Fitting a minibinder to a Geobacteraceae type IV pilus assembly protein

This site on a Geobacteraceae type IV pilus assembly protein posed a mixed chemical problem. Its strands and loops placed hydrophobic side chains beside polar groups and several arginines, so a binder had to cover greasy surface without stranding groups that would otherwise bond to water. The starting design, a helical minibinder of 70 residues, served as the reference until a variant bettered it. None of these binders was made or assayed, and all structures and outcomes were computed.

Target sequence: MIEQRRFHRVRFTAKSELNHNDITYQGQLENISLSGALVSCIDGIIVPQGEECTLTVYLDWENLPLRLVVEIIHASFTMVGMKFVSCDADTKGRLYKLMERVTTEPDRLRNELRLLDRESD

Starting binder: SLEEEAEYLLEELEEIAKENGYSFEEVMEIMMDIHMDAESIEDKLEKIEEAKEWILYPEEYAKEKAEAAQ

The model suggested that E to H at position 14 left affinity far lower than before. In the binder's first helix, E14 had hydrogen-bonded to target H74 and S76. The variant could not be placed reliably, perhaps because a histidine ring could not reproduce the reach and acceptor geometry of the carboxylate.

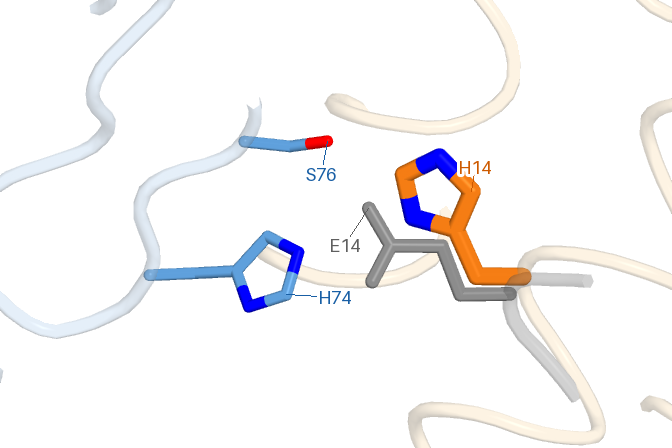
E to H at position 14, with the old side chain gray, the new one orange, and target H74 and S76 blue. In every panel, a dashed line is a polar contact in that particular model; the text follows the consensus of the predictions, so the two can differ.

H to D at position 35, in the second helix, appeared to impair predicted binding severely. Binder H35 had rested against target I73, and no dependable pose emerged with aspartate. A short, charged side chain was probably a poor neighbor for that hydrophobic residue.

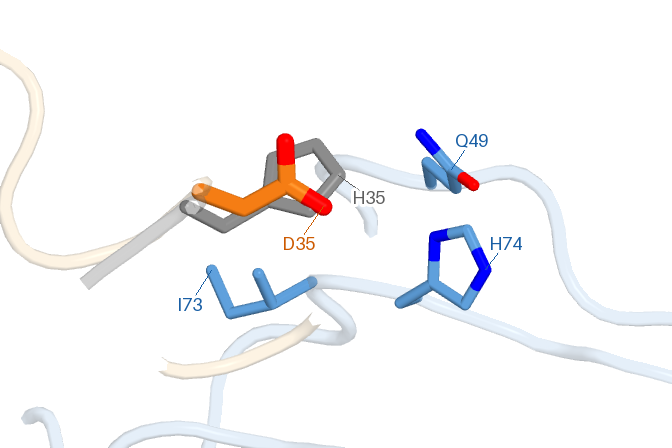
H to D at position 35, with target Q49, I73 and H74.

Following D to E at position 33, also in the second helix, modelled binding was reduced. Binder D33 had formed salt bridges with target R6 and R9, whereas E33 only lay against target R5. The longer side chain apparently carried the same charge without pairing it, and a new contact between binder W54 and target M1 did not compensate.

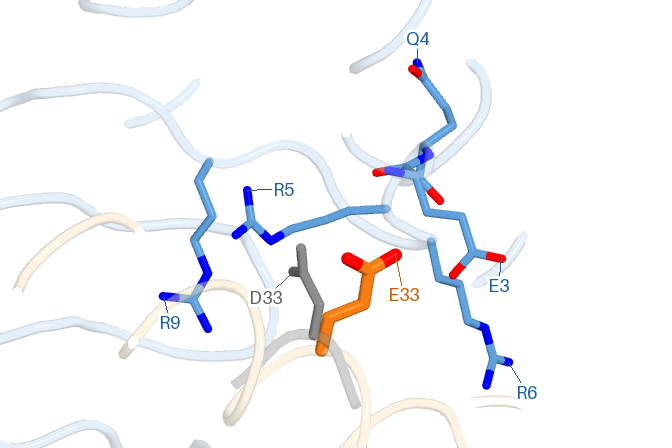
D to E at position 33, with target R5, R6 and R9.

With E to R at position 25, the binder's predicted hold loosened. This second-helix glutamate had paired with target R11, despite sitting near target E30. Arginine touched target M79 but brought positive charge close to R11, plausibly turning attraction into repulsion. Binder K18 also lost contact with target F77.

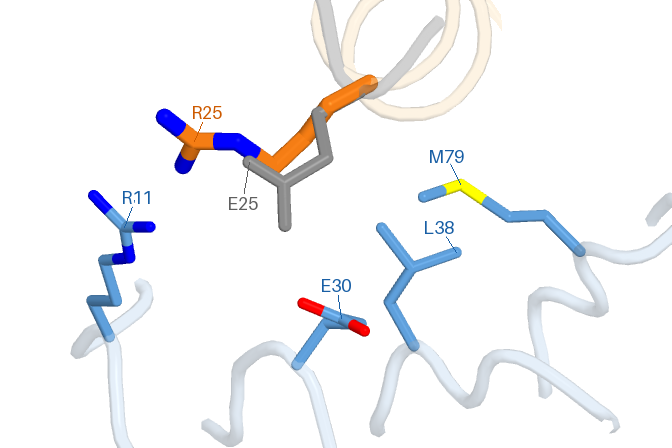
E to R at position 25, with target R11, E30, L38 and M79.

With F to Y at position 24 in place, the binder roughly matched the reference in predicted binding. Binder F24, in the second helix, had touched target F77 and M79, while tyrosine kept only F77. The added hydroxyl seemed to offer nothing, and the starting design remained the reference.

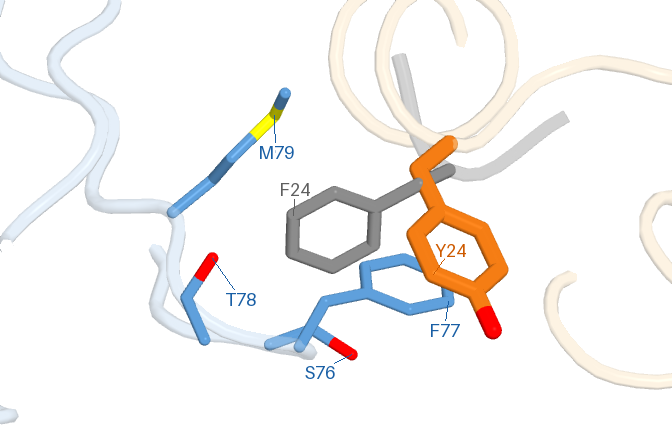
F to Y at position 24, with target F77 and M79.

Predicted affinity after F to L at position 24 improved. Leucine kept the contacts with target F77 and M79, while binder M28 gained one with target A75 and binder K18 lost its own with F77. The smaller hydrophobic side chain may have let the helix settle more comfortably. This variant became the reference.

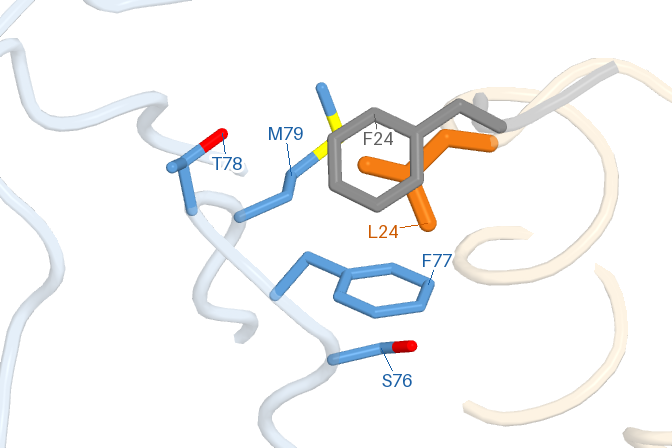
F to L at position 24, with target S76, F77, T78 and M79.

The model suggested that E to V at position 25 left affinity about where it was. Valine still touched target M79 but gave up the salt bridge to target R11, and binder D37 lost contact with target R6. Relief from the nearby charge of target E30 may have offset the losses. The replacement was not kept.

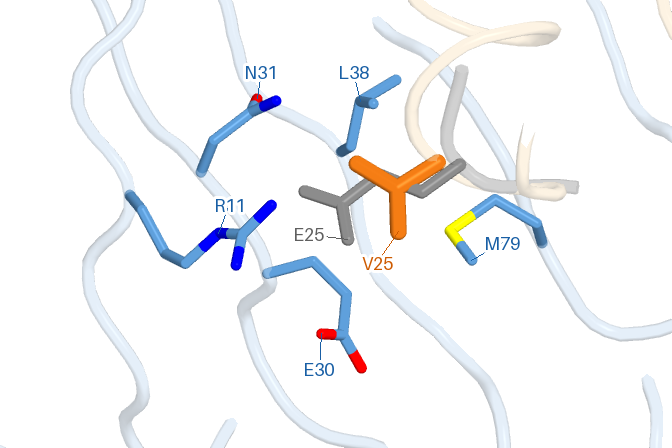
E to V at position 25, with target R11, E30 and M79.

E to L at position 14 appeared to weaken computed binding greatly. Leucine had no way to make glutamate's hydrogen bonds to target H74 and S76, and the model found no convincing placement. This pointed to a need for a polar partner at that spot.

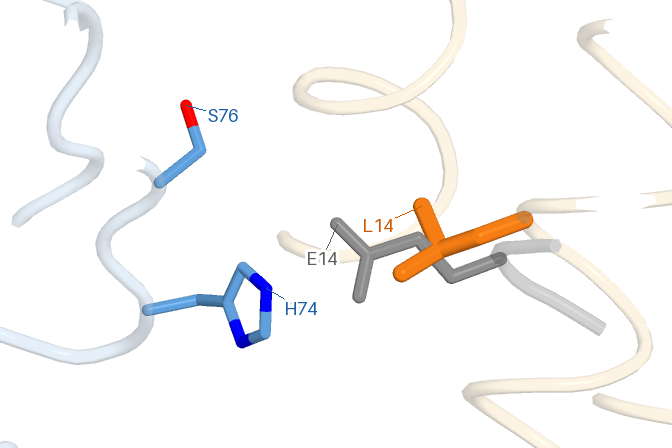
E to L at position 14, with target H74 and S76.

Following D to Q at position 37 and E to D at position 39, predicted binding was reduced. In the second helix, binder D37 had leaned on target R6, and glutamine instead hydrogen-bonded to that residue's backbone. Binder position 39, in a loop, had no lasting contact before or after. That made position 37 the likelier cause, although this pair could not establish it.

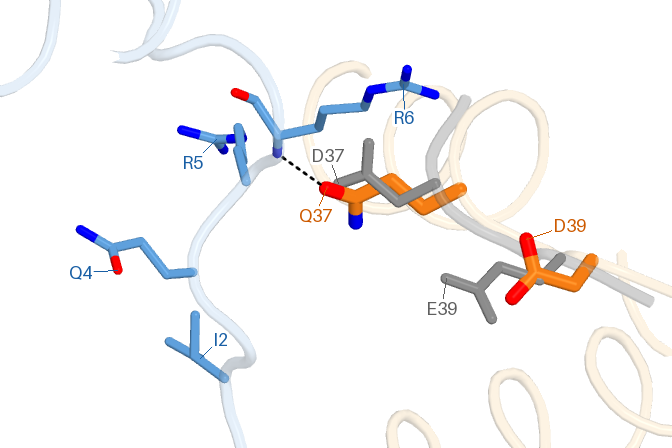
D to Q at position 37 and E to D at position 39, with target I2, Q4, R5 and R6.

With K to N at position 18 and D to Q at position 37, the modelled hold loosened. In the reference, K18 of the binder's first helix hydrogen-bonded to target S76, but the shorter asparagine found no steady partner. Binder Q37 only grazed target R5 and R6, and binder E50 came near the like charge of target E3. Either replacement could have contributed.

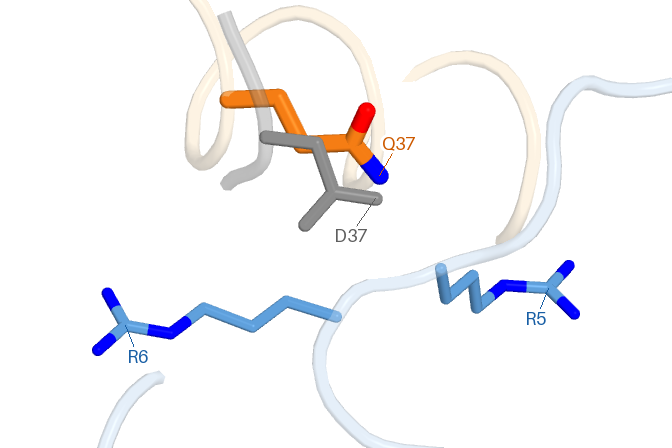
D to Q at position 37, with target R5 and R6.

With D to S at position 33 and H to K at position 35 in place, the binder was predicted to outperform the reference. Serine gave up the salt bridges to target R6 and R9 and sat against target R5. Lysine kept the contact with target I73, hydrogen-bonded to its backbone, and both touched and hydrogen-bonded to target H74. Its long carbon chain and terminal amine plausibly suited that mixed surface.

Elsewhere, binder I30 reached target I2, binder M36 reached target I73, and binder D37 traded its packing against target R6 for a salt bridge with R5. Neither replacement was tried alone, so the credit belonged to the pair. Both joined L24 in the new reference.

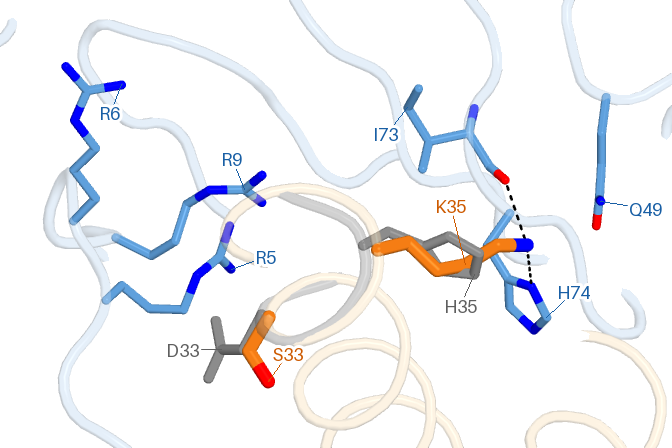
D to S at position 33 and H to K at position 35, with target R5, R6, R9, I73 and H74.

Computed affinity after E to R at position 25 and D to E at position 37 fell sharply. Binder E25 and D37 had formed salt bridges with target R11 and R5, respectively, and the variant had no trustworthy pose. Repulsion from R11 and a displaced carboxylate near R5 were both possible causes.

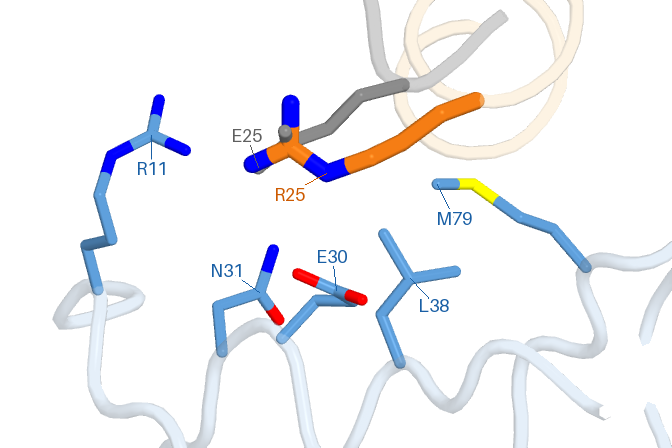
E to R at position 25, overlaid on the reference pose, with target R11, E30 and M79.

The model suggested that I in place of E, the replacement E to I at position 14, left affinity much lower. Isoleucine made no steady contact where glutamate had bonded to target H74 and S76, and the binder shifted. Binder K18 lost its bond to S76, binder I30 left target I2, and binder K35 stopped resting on H74. Together with the histidine and leucine results, this implied that E14 helped hold the binder in register.

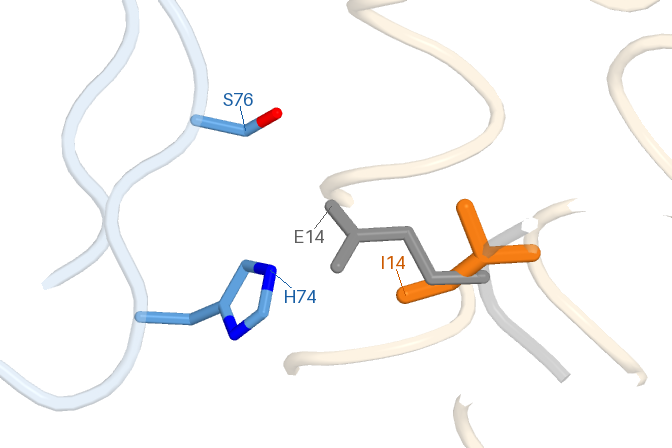
E to I at position 13's neighbor, position 14, with target H74 and S76.

D to Q at position 37, on its own, appeared to impair predicted binding heavily. Aspartate had lain against target R5, paired with its charge and bonded to the backbone of target R6. The variant adopted a different pose, with glutamine bonding to target T78 and the backbone of target C41. The lost charge had probably helped to orient the binder, and new bonds elsewhere were no substitute.

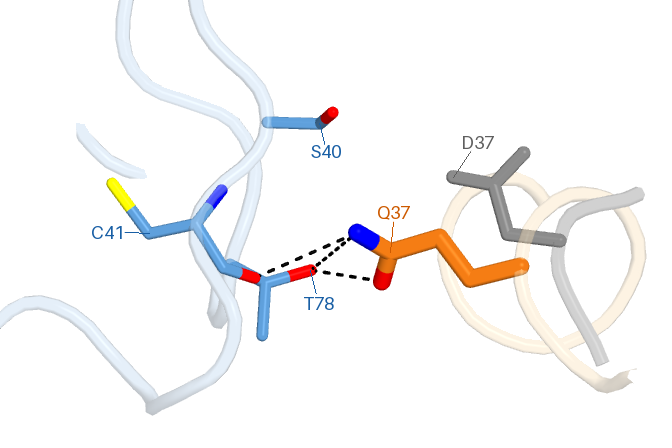
D to Q at position 37, with the earlier binder overlaid on the variant's pose beside target S40, C41 and T78.

Following K to A at position 18 and M to Y at position 31, modelled binding was greatly reduced. Binder K18 had bonded to target S76, and binder M31, in the second helix, had rested on target H74. Alanine could not make that bond and tyrosine may have crowded the histidine, but the effects were not separated and no reliable pose emerged.

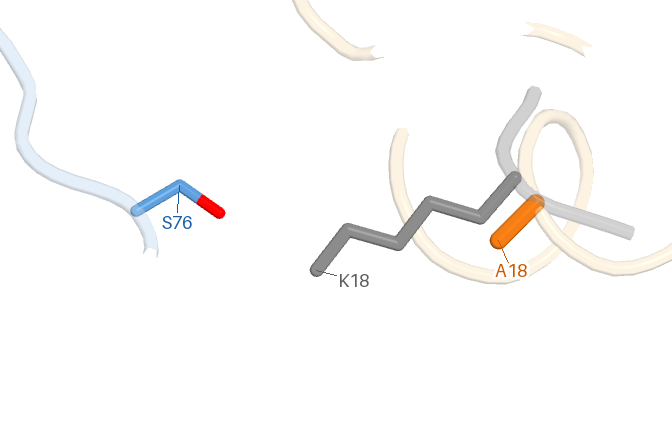
K to A at position 18, overlaid on the reference pose, with target S76.

With M to F at position 28 and E to D at position 50, the predicted hold loosened drastically. In the second helix, binder M28 had nestled among target L38, H74, S76, M79 and V80. Phenylalanine added target A75 and G81, and binder M32 gained target H74. However, binder E14 and K18 lost their bonds to S76, and binder L24 left M79. Position 50, in the binder's third helix, stayed near the like charge of target E3. The rigid ring may have pushed its neighbors off their partners, though it was never tried alone.

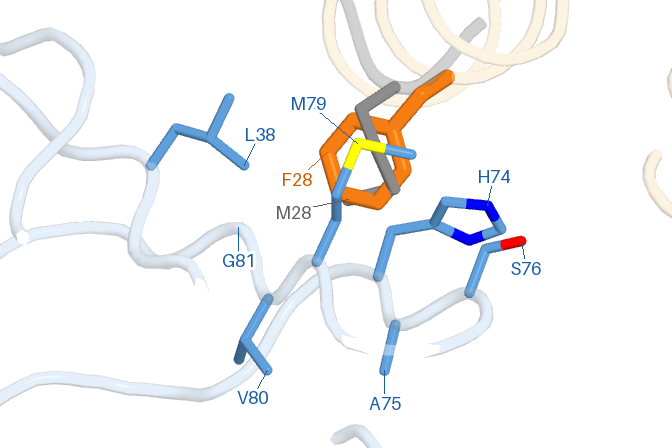
M to F at position 28, with target L38, H74, A75, S76, M79, V80 and G81.

With M to A at position 32 in place, the binder was predicted to fall far short of the reference. From the second helix, methionine had reached target I73, G81 and M82, and the variant could not be placed with confidence. Alanine was probably too short to fill the space above the glycine.

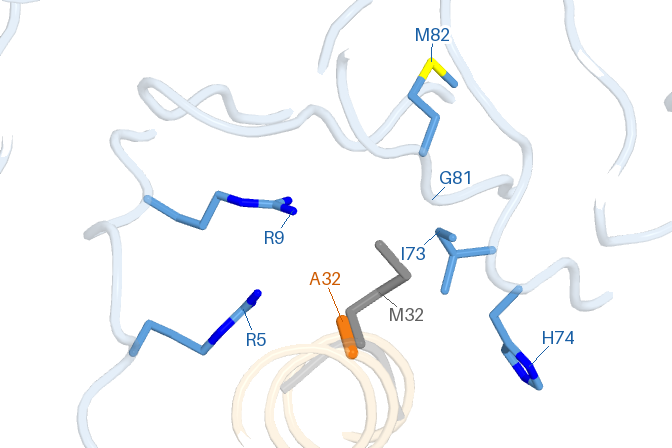
M to A at position 32, overlaid on the reference pose, with target I73, G81 and M82.

Expected affinity after E to F at position 25 was essentially unchanged. Phenylalanine lay against target R11, L38 and M79, and both the salt bridge to R11 and the like charge near target E30 were gone. Broader packing apparently balanced the lost pairing, and the reference kept glutamate.

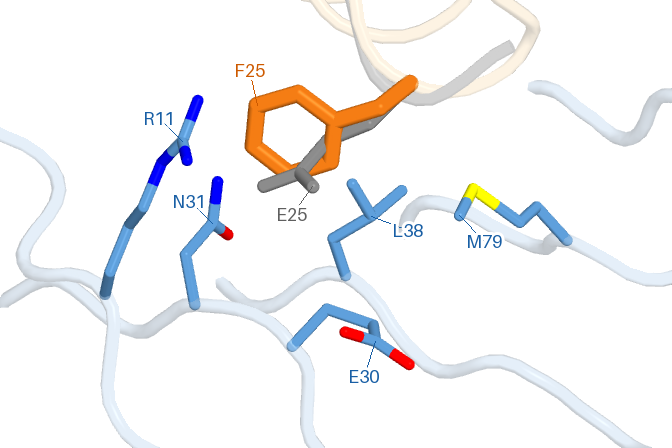
E to F at position 25, with target R11, E30, L38 and M79.

The best design overall carried F to L at position 24, D to S at position 33 and H to K at position 35. It was predicted to bind far better than the start, with a confidently modelled interface.

Final binder: SLEEEAEYLLEELEEIAKENGYSLEEVMEIMMSIKMDAESIEDKLEKIEEAKEWILYPEEYAKEKAEAAQ

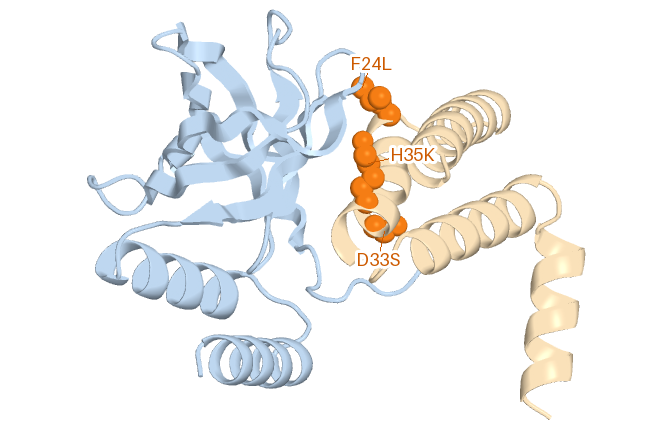
The final complex, with the target pale blue, the binder pale orange and side chains that differ from the start as orange spheres.

The predictions favored a hydrophobic face on the binder's second helix, with leucine at 24 against target F77 and M79, and flexible methionines at 28, 31 and 32 over the strands. Shortening position 32 was costly, as were the paired replacements that put a ring at 28 or 31.

Around that face, they favored glutamate at binder position 14 for target H74 and S76, aspartate at 37 for target R5 and R6, and lysine at 35 for target I73 and H74, together with serine at 33. Lysine at 18 looked worth keeping, though it was only replaced in pairs. Binder position 25 accepted glutamate, valine or phenylalanine. The main things to avoid were arginine at 25, aspartate at 35, and loss of the carboxylate at 14 or 37.